The target is an mRNA interferase from Actinomycetota, possibly one domain of the full protein, and the binder is a nanobody.

Target sequence: MNPGTIWYAKPDPTVGREQTGRRPVLVVSSSDFARNIPDLVVAVPLTSRDRGLRHHISVVGDDTNLESETWALCEQVRAISRSRLDRMVGTVDRATLEAVRGVIATFLDL

Starting nanobody: QVQLQESGGGLVQAGGSLRLSCTTSGLTNDYYILSWFRQAPGEEREFVGAIVALSDSTDYADSVKGRFTISRDNAKNTFYLQMNSLKTEDTAVYYCAARNINSRSSGKIYQYWGQGTQVTVSS

Predicted starting complex, target first:
């Protein structure tokens, strides 16, 4: 899975709310991660709802193929099984990917 | 009020170097992507490169990779485009721009633009 790609992911019942539909996610894990841990990706869920939060990053790129304005929910970064990635939708521009990674880095005091 | 001003443009011989500056005001946090664009006559404005303020991570158009470098000096509220190994096809008006990474204004991706500075590369 290449970093910066957008996929629809199948729902995964976890502790908390179960959702009934596919979710767009942005892959943020590195190519090295993908080579060494091929069964997982680290991804950020996407939403079309603008909540005005500083850590919700606008998803930008000529090839996102998203129909509406979209934000990456950086605080919800998580590892998900690669088998949940259903369909590739598009890609974000490099600056968007690095901005999302930059916000996650601040969460980790890096 | 966010404002950007370019400086440092001019005439330079092919193979030479030039450093552009973009002085910013009103950017009170690091939630911006700071970018350079250029526009040659009769062409659309094109992306040159960007720096993510939060991380100093950079990205460049393929046509300038290895020759151009973006950096920042936060004490001076300035970011730079160092242009090396210049070619005549680098001749353009260069613009700096800022993009808020967590919002849009009326659908615009880059909300703030400088006025532009001319770079002319002679053979």
């Amino acid at each position: 899975m290449n970093p910066g790609t957008i996929w629809y992911a199948k729902p995964d019942p976890t502790v908390g709310r179960e959702q009934t539909g596919r979710r767009p996610v942005l892959v943020v894990s590195s190519s090295d991660f993908a080579r060494n841990i091929p069964d997982l990706v680290v991804a950020v869920p996407l939403t079309s709802r603008d909540r005005g939060l500083r850590h919700h990053i606008s998803v930008v790129g000529d090839d996102t193929n998203l129909e509406s304005e979209t934000w990456a929910l950086c605080e919800q970064v998580r590892a998900i099984s690669r088998s949940r990635l259903d369909r590739m939708v598009g890609t974000v521009d490099r600056a968007t990917l690095e901005a999302v990674r930059g916000v996650i880095a601040t969460f980790l005091d890096l | 009020q966010v404002q950007l001003q370019e400086s440092g443009g001019g005439l330079v011989q092919a193979g030479g170097s030039l450093r552009l500056s973009c002085t910013t005001s009103g950017l009170t946090n690091d939630y911006y992507i700071l970018s350079w664009f250029r526009q040659a006559p009769g062409e659309e404005r094109e992306f040159v490169g960007a720096i993510v303020a939060l991380s100093d991570s950079t990205d460049y158009a393929d046509s300038v990779k290895g020759r151009f470098t973006i950096s920042r000096d936060n004490a001076k509220n300035t970011f730079y485009l160092q242009m090396n190994s210049l070619k005549t096809e680098d001749t353009a008006v260069y613009y700096c721009a800022a993009r808020n990474i967590n919002s849009r204004s009326s659908g615009k991706i880059y909300q703030y633009w400088g006025q532009g500075t001319q770079v002319t590369v002679s053979s």

The structures and binding effects described here are all computed predictions; none has been measured in a laboratory. Residues are numbered sequentially along each chain as shown, not by an antibody numbering scheme.

The starting nanobody is the first baseline. The first variant changes N to R at position 29 in CDR1 and G to M at position 107 in CDR3. According to the structural model, this pair of edits greatly decreases binding to the target. In the baseline, the binder's N29 only grazes the target's R54, and its G107 only grazes the target's E69. The variant gives no placement reliable enough to show new contacts. One plausible problem is charge: R29 would bring a positive side chain near the target's own arginine. The two edits came together, so M107 may share the blame. The baseline stays as it was.

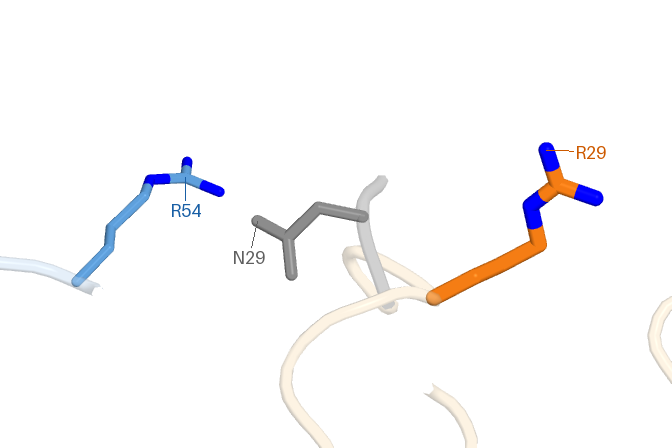
N to R at position 29 beside target residue R54, with the old side chain in gray, the new one in orange and the target in blue. Dashes in these pictures mark polar contacts in a single prediction; only those that persist from model to model count as bonds in the text.

Next come I to L at position 33 in CDR1 and R to K at position 104 in CDR3. Under these edits, the interface with the target is predicted to become much weaker. The binder's I33 packs against the target's A95. Its R104 does more, hydrogen-bonding to S58 and to the backbone of V59 while lying against E69. The model cannot place the variant with confidence. Lysine keeps the positive charge but has fewer hydrogen-bonding groups than arginine, which may matter here, though L33 could also contribute. The baseline is unchanged.

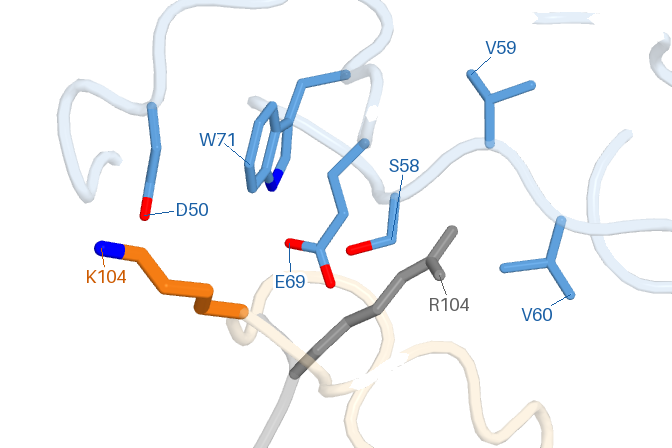
R to K at position 104, shown with target residues D50, S58, V59, V60, E69 and W71.

Another variant puts F in place of L at position 54 in CDR2 and F in place of N at position 102 in CDR3. For this variant, predicted affinity for the target falls far below the baseline. L54 packs on the target's V103, while N102 both packs on R54 and uses its side chain to hydrogen-bond to R54's backbone. No dependable pose emerges for the double edit. Phenylalanine's side chain cannot make that hydrogen bond, a likely part of the loss, but the result doesn't separate the two positions. Neither edit is kept.

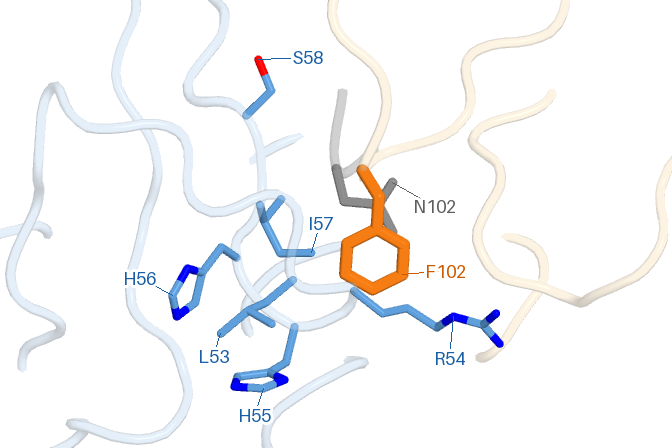
N to F at position 102, laid onto the earlier design's pose, near target residues L53, R54, H55, H56, I57 and S58.

Two CDR2 edits follow: V to D at position 52 and S to D at position 57. According to the structural model, they decrease binding to the target by a large margin. The binder's V52 lies on the target's E98 and A99, and S57 packs on E98 and hydrogen-bonds to it. The new contacts can't be read reliably. The probable reason is simple: both edits place negative charge next to a glutamate, and like charges repel. The baseline stands.

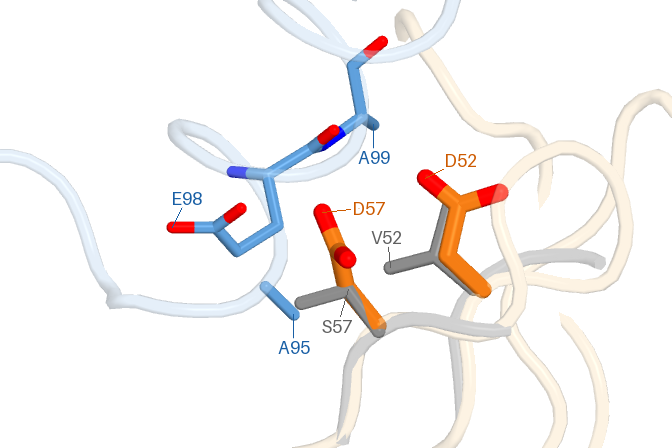
V to D at position 52 and S to D at position 57, laid onto the earlier design's pose, near target residues A95, E98 and A99.

The next variant combines I to V at position 33 in CDR1 with S to N at position 57 in CDR2. Under this pair, the interface is predicted to become neither stronger nor weaker. The contacts agree. V33 still packs on the target's A95, and N57 keeps both the packing and the hydrogen bond that S57 makes with E98. Each swap is mild, one slightly smaller greasy side chain and one polar group for another, which probably explains the level result. With nothing gained, the baseline doesn't move.

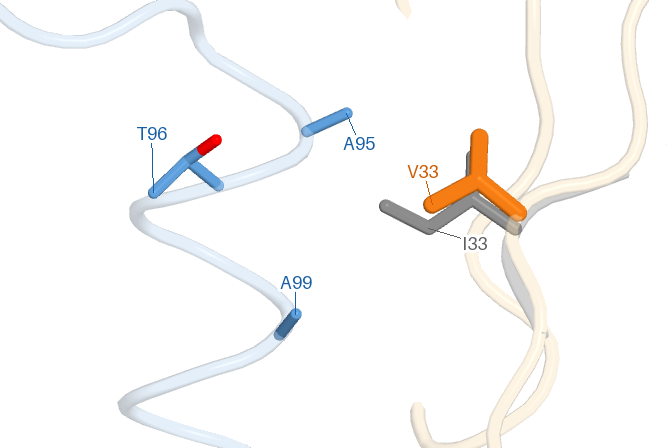
I to V at position 33, beside target residues A95, T96 and A99.

Now Y becomes M at position 31 in CDR1, and R becomes H at position 99 in CDR3. For this variant, modelled affinity for the target drops well below the baseline's. Y31 packs on the target's R54. R99 lies on V60, forms a salt bridge with D93 and hydrogen-bonds to T96. The variant's own pose is too uncertain to compare. Histidine is shorter than arginine and less reliably charged, so losing the link to D93 is a reasonable suspicion, but M31 also gives up an aromatic ring. The baseline remains.

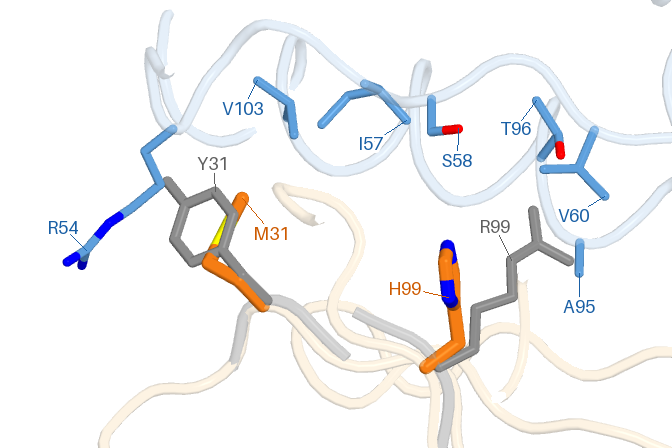
Y to M at position 31 and R to H at position 99, laid onto the earlier design's pose, near target residues R54, I57, S58, V60, A95, T96 and V103.

Back in CDR2, S becomes N at position 55 and S becomes A at position 57. According to the structural model, these edits increase binding to the target. S55 only skims the target's E98 and G102, whereas N55's side chain hydrogen-bonds to the backbone of E98. A57 loses the hydrogen bond S57 had with E98 but still packs there. Nearby, V52 shifts its packing from E98 to A95. The new bond from N55 may outweigh the one lost at 57, though the edits aren't tested apart. Both are carried forward in a new baseline.

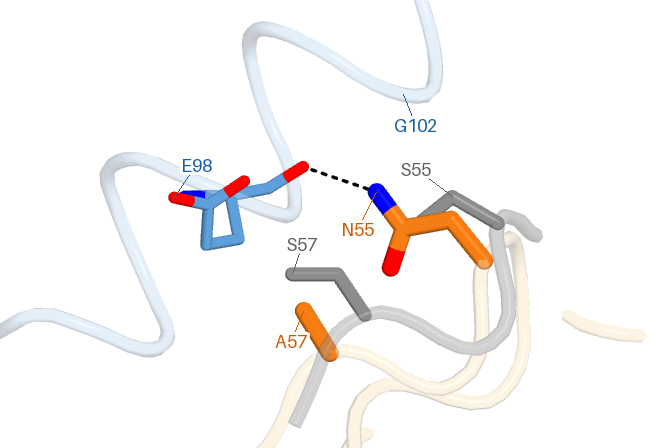
S to N at position 55 and S to A at position 57, beside target residues E98 and G102.

On that baseline, V is changed to Q at position 52 and L to F at position 54, both in CDR2. Under these edits, the interface is predicted to become much weaker. V52 sits against the target's A95 and A99, and L54 against G102 and V103. The model offers no trustworthy placement for the replacements. Glutamine's polar end suits an alanine-lined surface poorly, which may be part of the trouble. F54 is greasy but larger, and its share is unclear. The baseline holds.

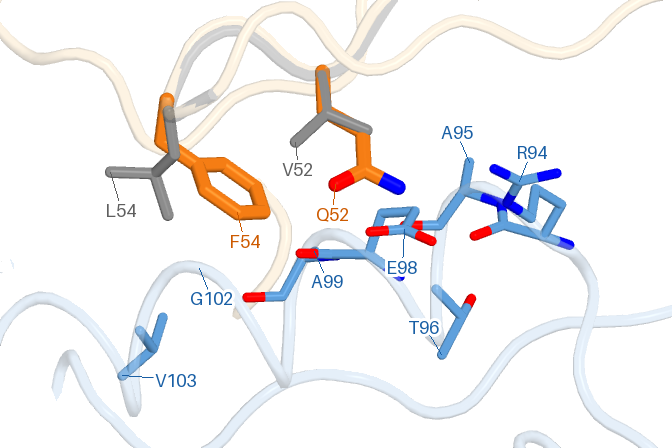
V to Q at position 52 and L to F at position 54, laid onto the earlier design's pose, near target residues R94, A95, T96, E98, A99, G102 and V103.

The next pair is N to D at position 29 in CDR1 and I to L at position 101 in CDR3. For this variant, predicted affinity for the target rises above the baseline. N29 has no steady contact, while D29 forms a salt bridge with the target's R54. L101 reproduces what I101 did, packing on I57 and A99 and pairing backbone to backbone with S58. Elsewhere V52 regains E98, N102 moves its side-chain hydrogen bond from the backbone of R54 to that of L53, and R99 loses its salt bridge with D93. Opposite charges at 29 and R54 offer the clearest explanation, though not an isolated one. Both edits join the baseline.

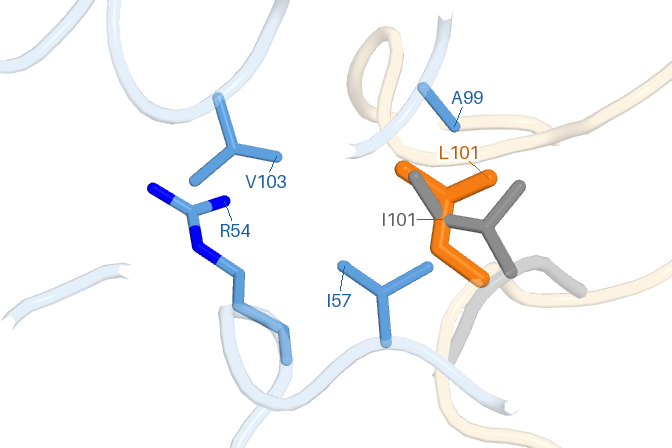
I to L at position 101, shown with target residues R54, I57, A99 and V103.

Then V is replaced by F at position 52 in CDR2 and R by M at position 99 in CDR3. According to the structural model, the pair strongly decreases binding to the target. V52 now packs on the target's A95, E98 and A99, while R99 makes only light contact with S58, V60 and T96. The variant has no settled pose. Phenylalanine is much bulkier than valine and may not fit where V52 does, but M99 also removes a positive charge. The baseline is kept.

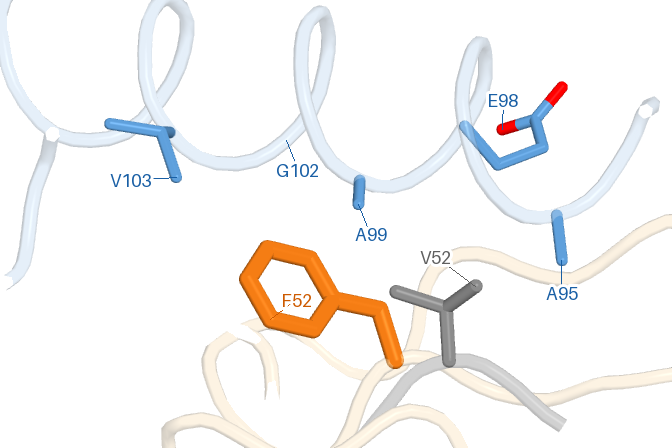
V to F at position 52, near target residues A95, E98, A99, G102 and V103.

The following variant has N to R at position 55 in CDR2 and N to Y at position 102 in CDR3. Under these edits, the interface is predicted to become far weaker, even though the model does give a readable pose. The binder's R55 gains a salt bridge with the target's E98 but loses the hydrogen bond to its backbone. Y102 still packs on L53 and R54, yet loses the side-chain hydrogen bonds to the backbones of G52 and L53. R99 regains its salt bridge with D93, and R104 trades one with D50 for hydrogen bonds to S58 and the V59 backbone. The lost asparagine bonds may cost more than the new charge pairs return. The baseline stays put.

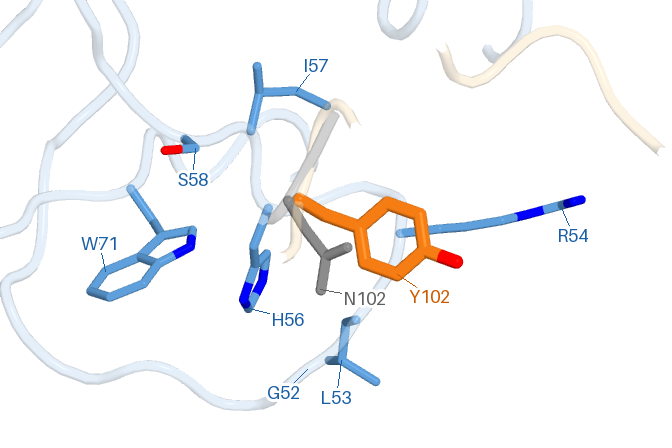
N to Y at position 102, beside target residues G52, L53, R54, H56, I57, S58 and W71.

Two CDR3 edits come next: R to L at position 99 and N to S at position 102. For this variant, expected affinity for the target sinks far below the baseline. R99's contacts are light, but N102 is busy, with side-chain hydrogen bonds to the backbones of G52 and L53, packing on L53 and R54, and hydrogen bonds from its own backbone to S58 and W71. The new contacts can't be resolved. Serine is polar but shorter than asparagine, so it may not reach the same partners. L99 could equally be at fault. The baseline doesn't change.

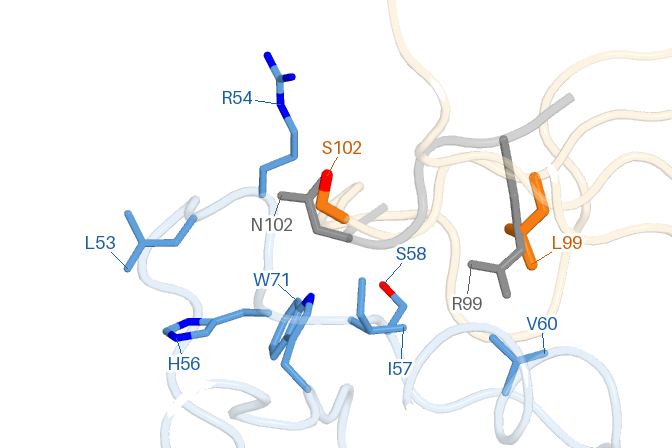
R to L at position 99 and N to S at position 102, near target residues L53, R54, H56, I57, S58, V60 and W71.

Here L becomes D at position 54 in CDR2, and N becomes V at position 102 in CDR3. According to the structural model, binding to the target decreases heavily. L54 packs on the target's G102 and V103, a greasy patch where a charged aspartate is likely to be unwelcome. V102 cannot replace the side-chain hydrogen bonds of N102. Either loss could matter, and without a dependable pose they can't be weighed. The baseline is retained.

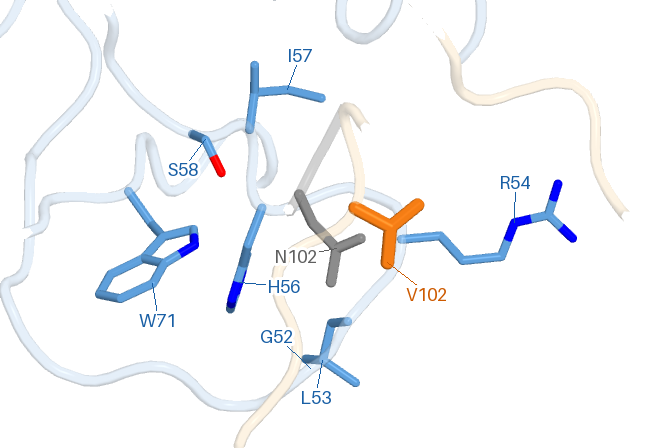
N to V at position 102, shown with target residues G52, L53, R54, H56, I57, S58 and W71.

Neighboring positions in CDR3 change together next: L to H at 101 and N to I at 102. Under this pair, the interface is predicted to become much weaker. L101 packs on the target's I57 and A99, and its backbone pairs with S58. N102 holds the backbones of G52 and L53. The modelled pose is again too doubtful to interpret. The edits seem to swap the chemistry the wrong way round, putting a polar ring where grease is used and grease where hydrogen bonds are made. Neither is adopted.

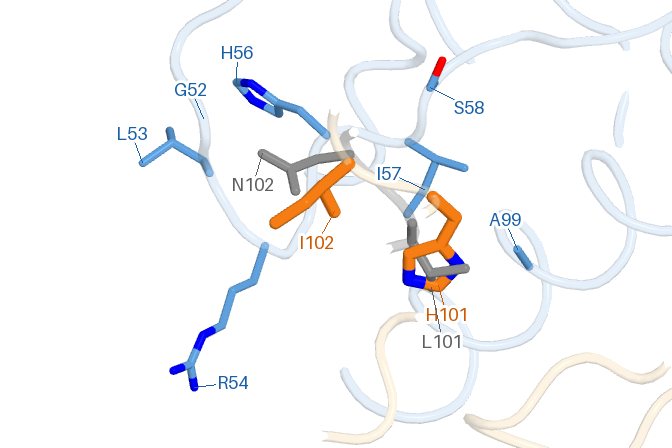
L to H at position 101 and N to I at position 102, near target residues G52, L53, R54, H56, I57, S58 and A99.

The next variant carries A to H at position 57 in CDR2 and R to N at position 104 in CDR3. For this variant, predicted affinity for the target falls below the baseline, plainly but not drastically. H57 still packs on the target's E98, as A57 does. R104 forms salt bridges with D50 and E69, whereas N104 only packs on W71. R99 gains a hydrogen bond to the backbone of S58. Losing a positive charge between two acidic residues is the likeliest cause, with H57's effect unknown. The baseline is left alone.

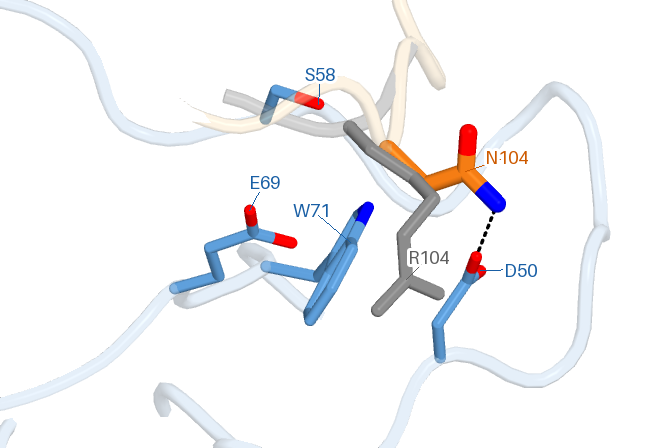
R to N at position 104, beside target residues D50, S58, E69 and W71.

Still in CDR3, N becomes R at position 100 and I becomes G at position 109. According to the structural model, these edits increase binding to the target. The direct contacts don't explain why. R100 merely brushes the target's R54, and G109 only touches V60 lightly where I109 packed on it. There are small gains elsewhere: I33 also packs on A99, and R99 hydrogen-bonds to the backbone of S58. Which edit helps remains open. Both enter the new baseline.

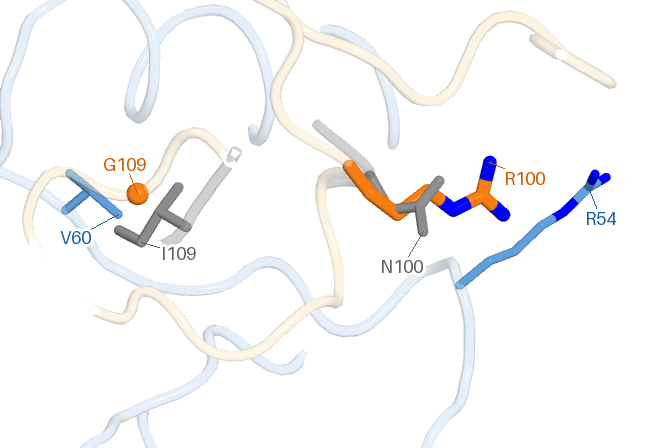
N to R at position 100 and I to G at position 109, near target residues R54 and V60.

CDR2 is edited again, with L to F at position 54 and N to V at position 55. Under these edits, the interface is predicted to become much weaker. F54 actually touches more of the target, packing on G102, V103 and T106. V55, however, loses the hydrogen bond to E98's backbone, which valine's side chain cannot make. Y31 gains contacts with R54 and I57, but I33 loses A99, V52 loses E98, and R100 now sits close to the like-charged R54. The lost bond at 55 is a fair suspect, though F54 may also disturb the fit. The baseline survives intact.

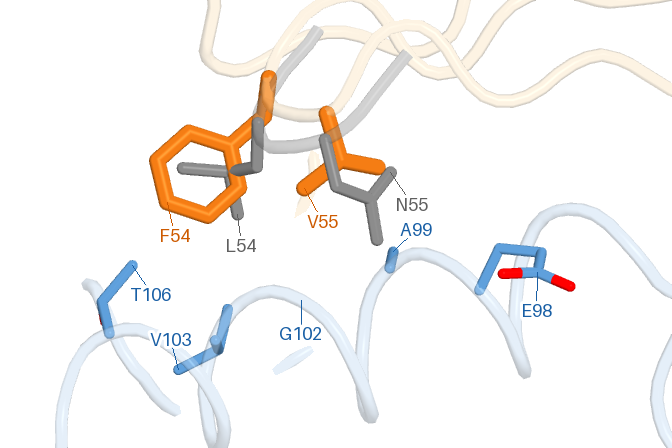
L to F at position 54 and N to V at position 55, shown with target residues E98, A99, G102, V103 and T106.

The next edits are V to Y at position 52 in CDR2 and L to G at position 101 in CDR3. For this variant, modelled affinity for the target falls steeply relative to the baseline. V52 packs on the target's A95, E98 and A99, and L101 on I57 and A99. No firm pose is available for the variant. G101 has no side chain to cover I57 and A99, while Y52 is far larger than valine. Either could be responsible, and neither is carried forward.

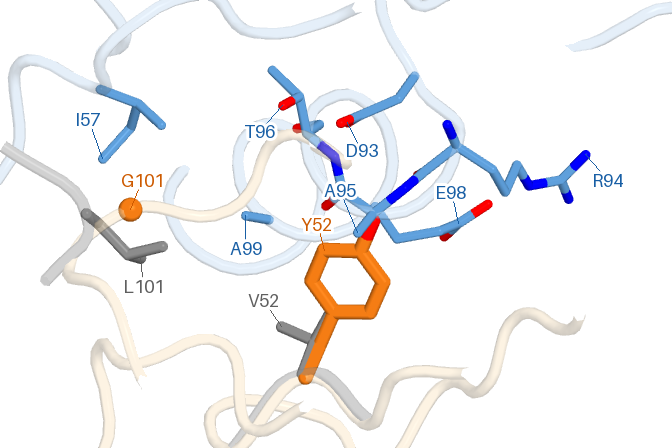
V to Y at position 52 and L to G at position 101, laid onto the earlier design's pose, near target residues I57, D93, R94, A95, T96, E98 and A99.

The overall best is therefore the baseline carrying D29, N55, A57, R100, L101 and G109. It is predicted to bind far better than the starting nanobody, and its modelled interface is confident.

Final nanobody: QVQLQESGGGLVQAGGSLRLSCTTSGLTDDYYILSWFRQAPGEEREFVGAIVALNDATDYADSVKGRFTISRDNAKNTFYLQMNSLKTEDTAVYYCAARRLNSRSSGKGYQYWGQGTQVTVSS

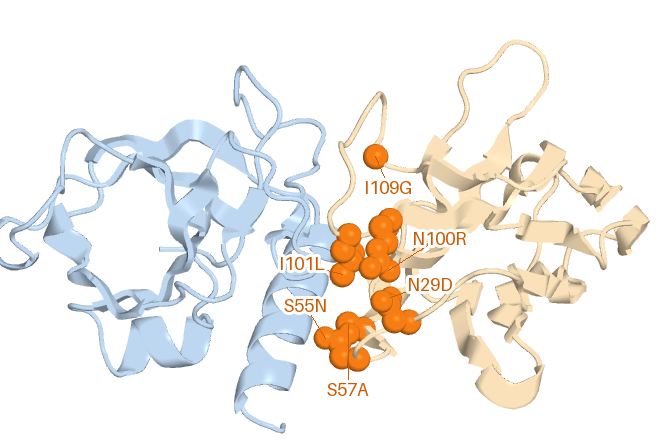
The whole final complex, with the target in pale blue, the binder in pale orange and the side chains that differ from the start as orange spheres.

What does this target want from a binder? The predictions favor a compact, greasy center with polar contacts around it. Position 52 does best with valine against A95, E98 and A99; variants with acidic, amide or large aromatic side chains there all fare much worse. Position 54 favors leucine against G102 and V103, and position 101 accepts isoleucine or leucine against I57 and A99. Position 33 tolerates valine in place of isoleucine.

Around that center, asparagine looks valuable at 102, where its side chain reaches the backbones of G52 and L53. All five replacements tried there accompany large predicted losses. Asparagine at 55 also suits the backbone of E98, while alanine or a small polar residue is acceptable at 57. Near R54, an acidic residue at 29 looks better than a basic one. Arginine seems worth keeping at 99 and 104, although its exact partners shift between models.

The things to avoid are negative charge beside E98, polar or charged groups on the alanine and valine patch, and extra bulk at 52 or 54. Nearly all of this comes from paired edits, so these are leanings rather than proven rules for each position. The benefit of R100 with G109 is the least explained of all, and single edits would be the natural way to separate them.